Scientist: What is the starting design, and how does it sit?

Colleague: It is an antibody Fv against a DUF4936 domain-containing protein from unclassified Burkholderiales.

Target: MFIYFRLTGSRATEALQRLGAMQADLRARHPGLTARLLARTDSQDSTEPTWMEVYEHAHGLSEAFLADLRAAVQALPAGLIGPRHTESFAEFRLPTGHAT

Starting Fv: VH: EVQLVESGPALVKPTQTLTLTCSFSGFSLSDPGISVSWIRQPPGKALEWLALIATYSGKDYITYSSSLKTRLTISKDTSKSQVVLTMTNMDPVDTATYYCARVFLDESSQSYIPDLWGRGTLVTVSS VL: QPVLTQPPSASGTPGQRVTISCSGSSSNIGYYGVSWYQQVPGTAPKLLIYGNDKRPSGVPDRFSGSKSATSASLAISGLQSEDEADYYCAAVDSILGEPAVFGGGTKLTVL

Backbone model:
Amino acid sequence: MFIYFRLTGSRATEALQRLGAMQADLRARHPGLTARLLARTDSQDSTEPTWMEVYEHAHGLSEAFLADLRAAVQALPAGLIGPRHTESFAEFRLPTGHAT
Amino acid sequence: EVQLVESGPALVKPTQTLTLTCSFSGFSLSDPGISVSWIRQPPGKALEWLALIATYSGKDYITYSSSLKTRLTISKDTSKSQVVLTMTNMDPVDTATYYCARVFLDESSQSYIPDLWGRGTLVTVSS
Amino acid sequence: QPVLTQPPSASGTPGQRVTISCSGSSSNIGYYGVSWYQQVPGTAPKLLIYGNDKRPSGVPDRFSGSKSATSASLAISGLQSEDEADYYCAAVDSILGEPAVFGGGTKLTVL
Repeated sequence: MFIYFRLTGSRATEALQRLGAMQADLRARHPGLTARLLARTDSQDSTEPTWMEVYEHAHGLSEAFLADLRAAVQALPAGLIGPRHTESFAEFRLPTGHAT
Repeated sequence: EVQLVESGPALVKPTQTLTLTCSFSGFSLSDPGISVSWIRQPPGKALEWLALIATYSGKDYITYSSSLKTRLTISKDTSKSQVVLTMTNMDPVDTATYYCARVFLDESSQSYIPDLWGRGTLVTVSS
Repeated sequence: QPVLTQPPSASGTPGQRVTISCSGSSSNIGYYGVSWYQQVPGTAPKLLIYGNDKRPSGVPDRFSGSKSATSASLAISGLQSEDEADYYCAAVDSILGEPAVFGGGTKLTVL
């Protein structure tokens, strides 16, 4: 599951700390969860950076995880991040095993 | 049916501490995406947001108005379905109707929406 | 001074369409969804519109909202005498870190 958003650049340090703590809590509560936080590197807009949350689990993302993620986002300080855009993907099984 | 009811003193003297209780039913602070706010309105004037409390994983997450944060404390009593606001050092300019409201997160806009309001309680600050 | 700017008054006759404006900045309306509240004098505010243009259940479809850049608009079509009230806009503000910054309110009179 991929979630991208923009944010006000002046809040980026606070956002990194709070989203990092949120993802650490989600990993502790959901064994086998992969949670990553990425910054878009091909954008030059430091006043409105674009970030992405990535969530993966070998058995798919559970309803319990999705409910916890929703509740965790509610607990973020208001205005810390912009509107979140969610896209869910399924991985192809590649015939050669070399994917990027 | 969702309901919120504010209770507290109608009259407070300058410098005293105001304590307001919001009693609510029909929802829980443990419901995903649900929080409670206090909002006030001086007579004939605009609405002013004061505080928000949300609960996640057994922990409380609190935000205060930046201009009033040194005077405000918000807490919850989950066993009674209550939220309590305390405001110190009351002044005549704090005379207002005080509302509590249920707030939901609209995920598509990343916005916090007071969708259901109590009837409010008028607090007059006068000597 | 309220963070969001609204005209202090508006008026119309029954059956007309009226609009109420709300002006903000890039840190609030430019980023986040606008909500609108109706307040009949002596009563609590009632949610009319959220997320710029969404109506909660029970709100008549003659109420609609829109946003362009850092400004938002509430439209009331088929104006009725019961629409006479105060109207407030609200949004998140990212710089203040506040879940709701409000407009000053607009008193709508039905003539």

All structures and outcomes here are model predictions, with no experimental test behind them. Numbering is sequential along each chain; H: and L: mark heavy and light chain residues, and target residues have no prefix.

The heavy chain lies along a target helix: H:E107 forms a salt bridge with R70, H:L105 covers V73 and Q74, and H:Y56 and H:Y61 meet A75. The following loop, from A78 to P83, is held by H:Q110, H:Y112, L:Y32 and L:P99. Nearby, L:Y31 reaches L7 and E48, and L:S94 hydrogen-bonds to T8 and R11.

Scientist: What comes of Y to F at position L:32 and G to D at L:97?

Colleague: The pair is predicted to be advantageous and becomes the parent sequence. In CDR-L1, removing the hydroxyl costs L:32 its hydrogen bonds to the G79 and I81 backbone, and the ring now rests only on G79. In CDR-L3, aspartate forms a salt bridge with R11, which glycine only grazed. CDR-H3 also gains backbone hydrogen bonds to R70 and R84. The new charge pair plausibly helps, though neither mutation is seen alone.

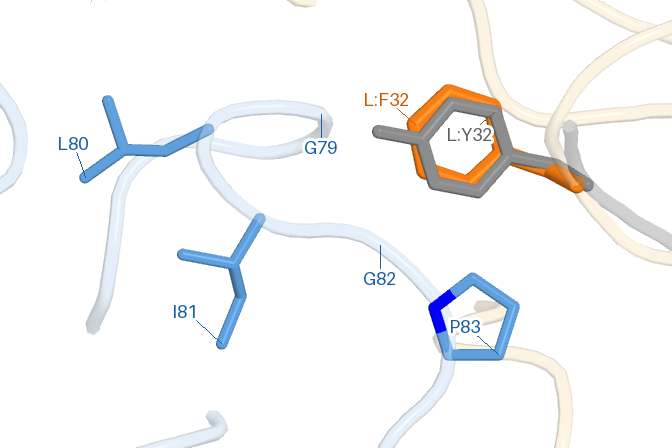
Y to F at L:32 beside target residues G79 to P83, with the old side chain gray, the new one orange and the target's residues blue. Only one of the repeated predictions is pictured each time, with dashes for its possible hydrogen bonds; only those that persist from model to model count as bonds in the text.

Scientist: And I to F at H:34, F to M at L:32 and P to Y at L:99?

Colleague: A large predicted loss, with no reliable pose to inspect. In the parent sequence, the H:I34 backbone hydrogen-bonds to Q74, L:F32 lies on G79 and L:P99 on A78. Two new rings may crowd the site, while methionine lacks a flat face to lay against glycine.

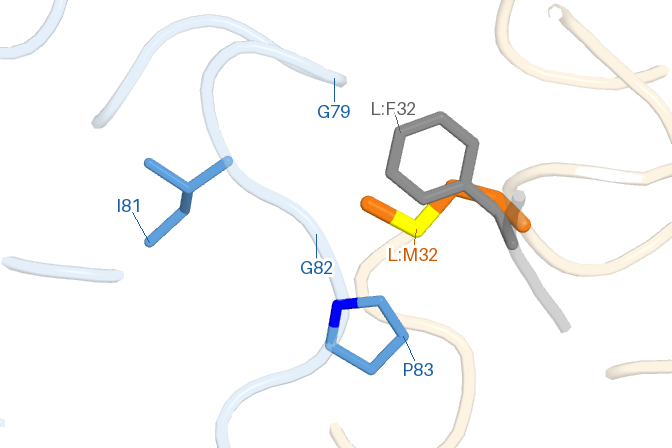
F to M at L:32, with target residues G79, I81, G82 and P83.

Scientist: How about Y to E at H:61 with E to G at H:107?

Colleague: This is expected to reduce affinity sharply, and the binding mode becomes uncertain. H:Y61 offers A75 a nonpolar surface, which glutamate replaces poorly. H:E107 pairs with both R70 and R84, and glycine would lose those salt bridges and probably loosen CDR-H3.

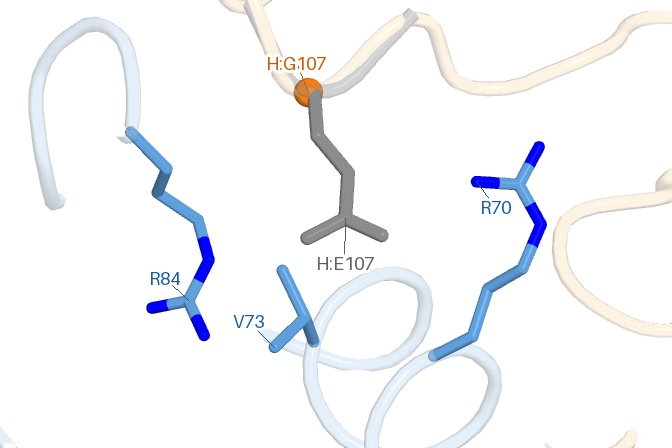
E to G at H:107, laid onto the parent sequence's pose, near target R70, V73 and R84.

Scientist: What about S to T at H:108, S to D at L:94 and P to F at L:99?

Colleague: That variant is predicted to bind far more weakly and has no dependable placement. H:S108 only brushes P83 and R84, but L:S94 and L:P99 sit against G79 and A78. Charge or bulk may fit badly there, and losing proline could reshape CDR-L3.

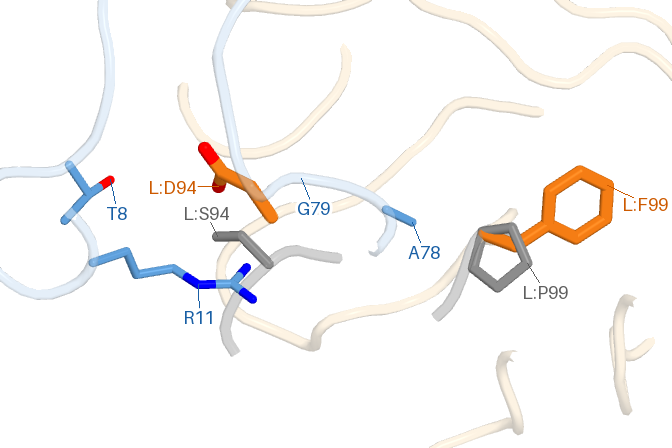
S to D at L:94 and P to F at L:99, with target T8, R11, A78 and G79.

Scientist: Take L to F at H:105, S to Q at H:109, Q to N at H:110 and V to L at L:92.

Colleague: Together they are predicted to be very damaging, leaving the geometry unresolved. H:L105 normally covers V73 and Q74, while H:S109 is peripheral. The shorter asparagine might miss I81 and G82, which H:Q110 reaches, and leucine might crowd A78, where L:V92 fits. No single mutation can be blamed.

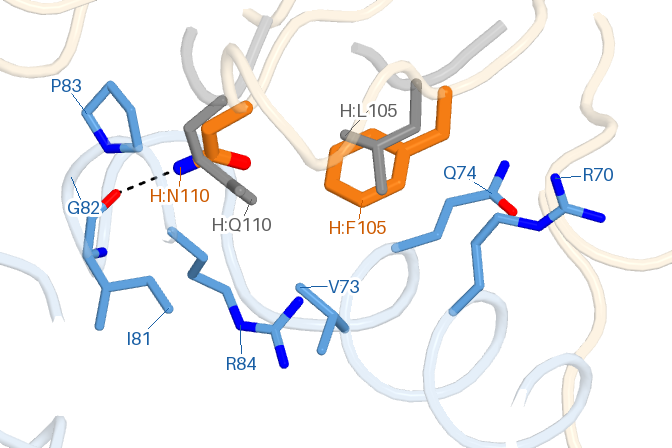
Q to N at H:110 and L to F at H:105, with target R70, V73, Q74 and I81 to R84.

Scientist: What happens with A to F at H:54, Q to F at H:110 and Y to R at L:31?

Colleague: They are expected to enhance affinity, and all three enter the parent sequence. In CDR-H2, H:F54 extends alanine's contact with Q74 to A75. H:F110 keeps I81 and G82 and adds V73, P83 and R84. L:R31 gives up tyrosine's backbone hydrogen bonds along R6 to T8, but still bonds to T8 and forms a salt bridge with E48. Broader packing and matched charge apparently outweigh hydrogen bonds lost elsewhere, to Q74 and D25.

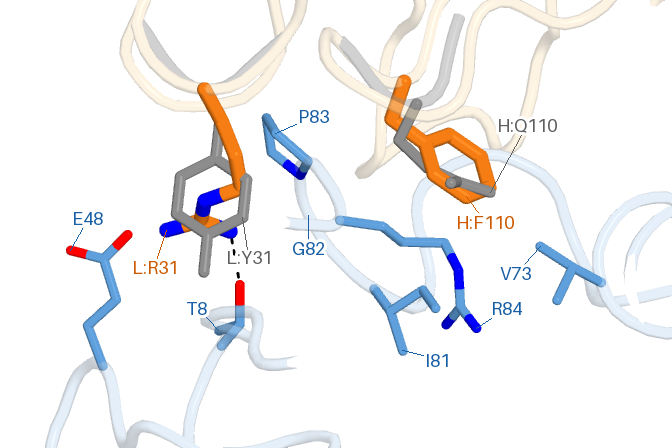
Q to F at H:110 and Y to R at L:31, with target T8, E48, V73 and I81 to R84.

Scientist: And L to S at H:105, F to L at H:110, V to F at L:92 and D to Y at L:97?

Colleague: Predicted affinity falls steeply, and no trustworthy pose emerges. Serine offers Q74 less surface than leucine, H:110 loses its broad ring, and L:92 puts more bulk by A78. Tyrosine also cannot keep the R11 salt bridge. Any of these could contribute.

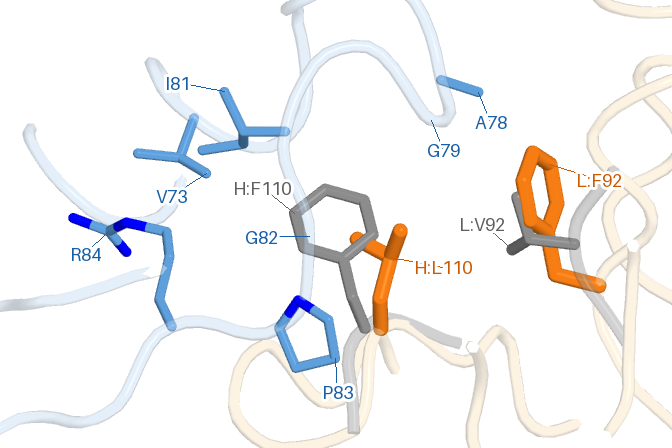
F to L at H:110 and V to F at L:92, with target V73, A78, G79 and I81 to R84.

Scientist: Consider F to N at H:54, F to Q at H:110, R to E at L:31 and D to S at L:97.

Colleague: This round gives a predicted loss. H:N54 hydrogen-bonds to the Q74 backbone but leaves A75, and H:Q110 retains only I81 and G82. L:E31 keeps the T8 bond while placing a negative charge near E48. L:S97 hydrogen-bonds to R11 and the A78 backbone. The new bonds seem insufficient to offset less packing and the loss of both salt bridges.

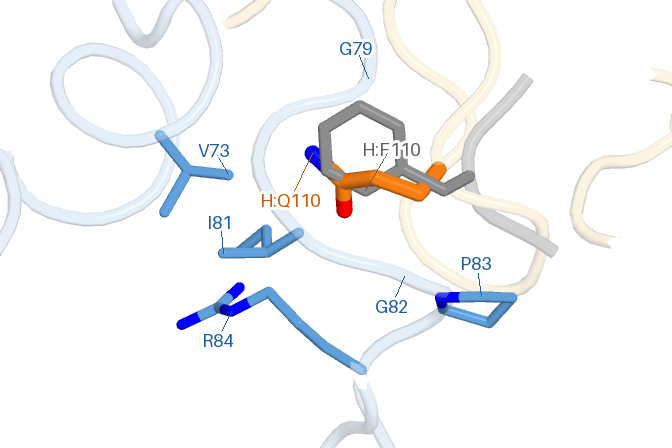
F to Q at H:110, with target V73, G79 and I81 to R84.

Scientist: What of S to Q at H:109, F to Q at H:110 and E to S at L:98?

Colleague: The combination is predicted to bind much more weakly. H:Q110 loses V73 and R84, and H:P32 slips off A67. H:109 and L:98 only skim P83 and A78, before and after. These modest changes don't explain so large a drop.

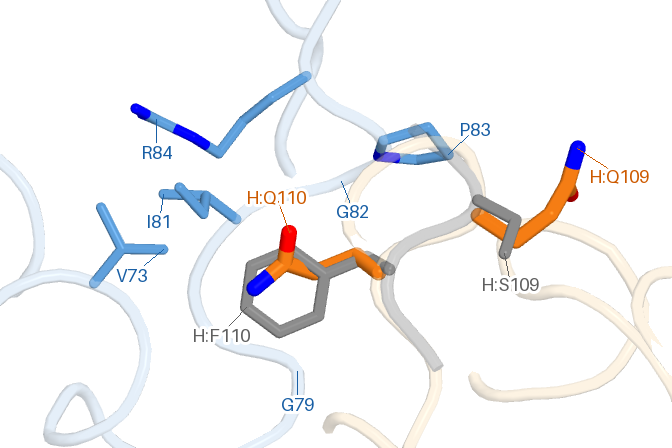
F to Q at H:110 and S to Q at H:109, with target V73, G79 and I81 to R84.

Scientist: How do F to I at H:54, Y to N at H:61 and L to T at H:105 fare?

Colleague: They are expected to reduce affinity greatly, with no convincing placement. The original side chains all lie on Q74 or A75. Each replacement is smaller and two are more polar, so the helix probably loses nonpolar cover.

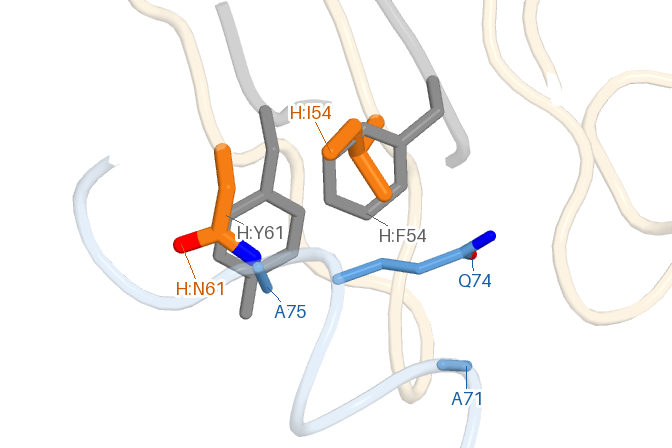
F to I at H:54 and Y to N at H:61, with target A71, Q74 and A75.

Scientist: And G to D at H:33, S to M at H:108 and F to I at L:32?

Colleague: Strongly damaging, by prediction, and the pose is in doubt. In CDR-H1, the H:G33 backbone hydrogen-bonds to Q74, an approach that may leave no room for aspartate. Branched isoleucine may fit G79 less well than a flat ring. Methionine's effect at the lightly engaged H:108 is unclear.

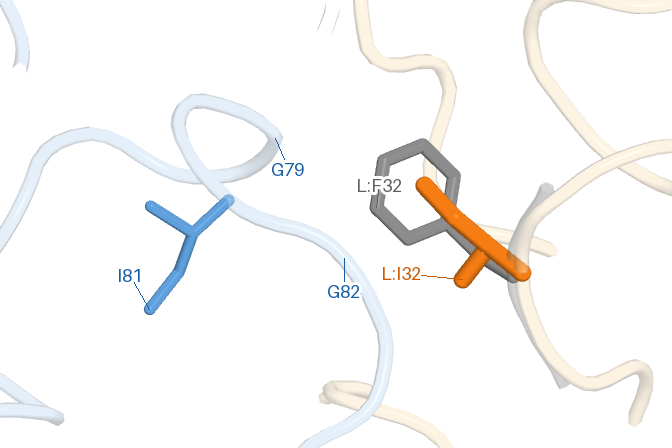
F to I at L:32, laid onto the parent sequence's pose, with target G79, I81 and G82.

Scientist: Suppose we take S to A at H:108, F to E at H:110, D to T at L:93 and D to F at L:97.

Colleague: A heavy loss is predicted, without a credible pose. Glutamate would bring charge to the largely nonpolar patch under H:F110, and phenylalanine removes the charge partner of R11. H:S108 and L:D93 scarcely meet the target, so contacts say little about them.

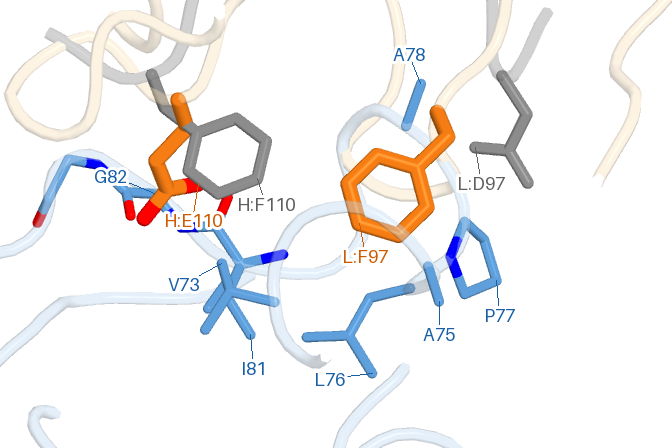
F to E at H:110 and D to F at L:97, laid onto the parent sequence's pose, with target V73, A75 to A78 and I81 to P83.

Scientist: What about F to E at H:54, R to E at L:31 and D to S at L:97?

Colleague: This is predicted to bind far more weakly, and its placement is unreliable. The light chain mutations again remove the salt bridges to E48 and R11. The earlier variant carrying both suffers less, so glutamate against Q74 and A75 may be especially costly, though the two also differ at H:110.

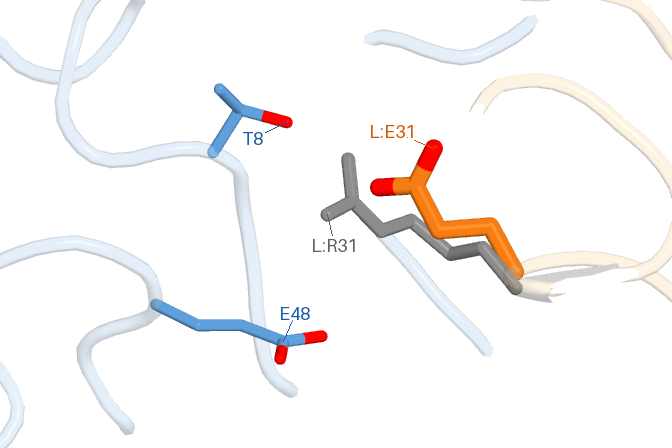
R to E at L:31, laid onto the parent sequence's pose, with target T8 and E48.

Scientist: And I to V at H:34, E to D at H:107 and P to A at L:99?

Colleague: These are expected to reduce affinity severely, leaving no settled pose. Aspartate keeps the charge but may be too short to reach R70 and R84. Alanine removes the proline ring from A78, and valine might shift the backbone that bonds to Q74.

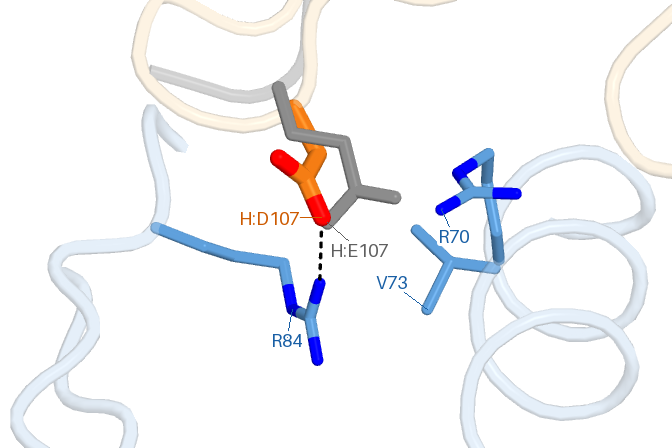
E to D at H:107, with target R70, V73 and R84.

Scientist: What follows from L to F at H:105, S to N at H:108, F to Q at H:110 and E to S at L:98?

Colleague: A predicted gain, making this the parent sequence. H:F105 loses a backbone hydrogen bond to R70 but covers V73 as well as Q74. H:N108 forms a backbone-to-backbone hydrogen bond with R84, which serine only brushed. H:Q110 shrinks back to I81 and G82, and L:98 stays marginal. The ring at H:105 may take over V73 from H:110. All but the H:108 mutation also appear in losing rounds, so context seems to matter.

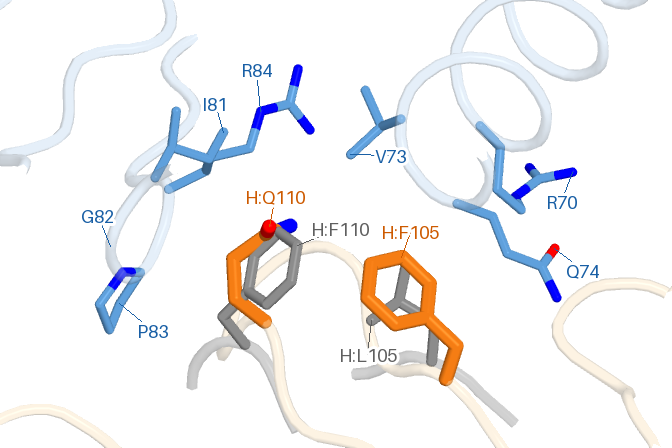
F to Q at H:110 and L to F at H:105, with target R70, V73, Q74 and I81 to R84.

Scientist: How about S to Q at H:109 with D to E at H:115?

Colleague: The pair is predicted to be damaging, so the parent sequence stands. H:109 still only grazes P83, and H:115 has no lasting target contact either way. H:Y56 loses its packing on A67 and a bond to the D68 backbone, and L:R31 no longer lies against E48, suggesting an indirect effect.

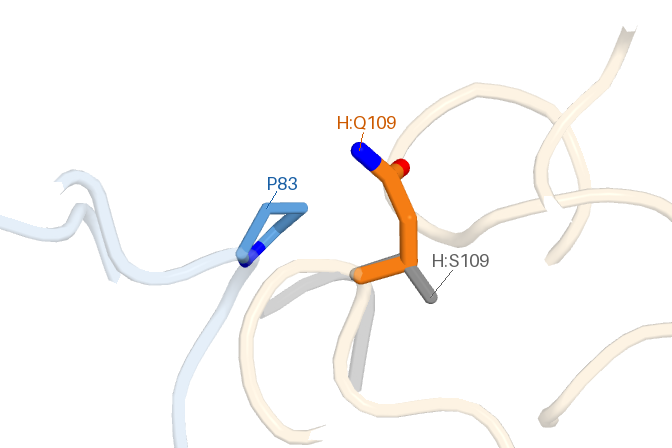
S to Q at H:109, beside target P83.

Scientist: Which design comes out best overall?

Colleague: The one from round 15, which also carries mutations from rounds 1 and 6. It is predicted to bind far more tightly than the start, with a confidently modelled interface.

Its sequence: VH: EVQLVESGPALVKPTQTLTLTCSFSGFSLSDPGISVSWIRQPPGKALEWLALIFTYSGKDYITYSSSLKTRLTISKDTSKSQVVLTMTNMDPVDTATYYCARVFFDENSQSYIPDLWGRGTLVTVSS VL: QPVLTQPPSASGTPGQRVTISCSGSSSNIGRFGVSWYQQVPGTAPKLLIYGNDKRPSGVPDRFSGSKSATSASLAISGLQSEDEADYYCAAVDSILDSPAVFGGGTKLTVL

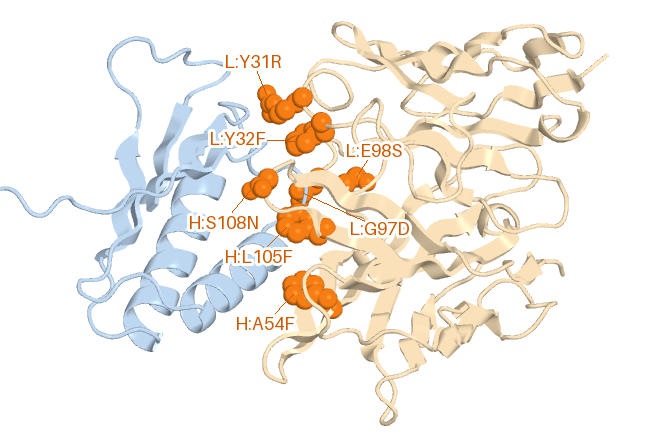
The whole final complex, with the target pale blue, the binder pale orange and side chains that differ from the start as orange spheres.

Scientist: So what does this target want from a binder?

Colleague: The predictions favor aromatic cover on the helix: H:F54, H:Y61 and H:F105 over V73 to A75, and H:Y56 at A67, D68 and A71. The A78 to P83 loop suits close packing by L:F32, L:P99 and H:Y112, with glutamine or phenylalanine at H:110 depending on its neighbors. Around these, they favor matched charges: H:E107 by R70 and R84, L:R31 by E48, and L:D97 by R11, despite nearby E14. Hydrogen bonds from L:S94 to T8 and R11, and from the H:N108 backbone to R84, complete the site.

They disfavor acids at H:54, H:61, H:110 or L:31, shortening H:107, replacing L:P99, enlarging L:92 and glutamine at H:109. Every round combines mutations, so these preferences are inferences about individual positions.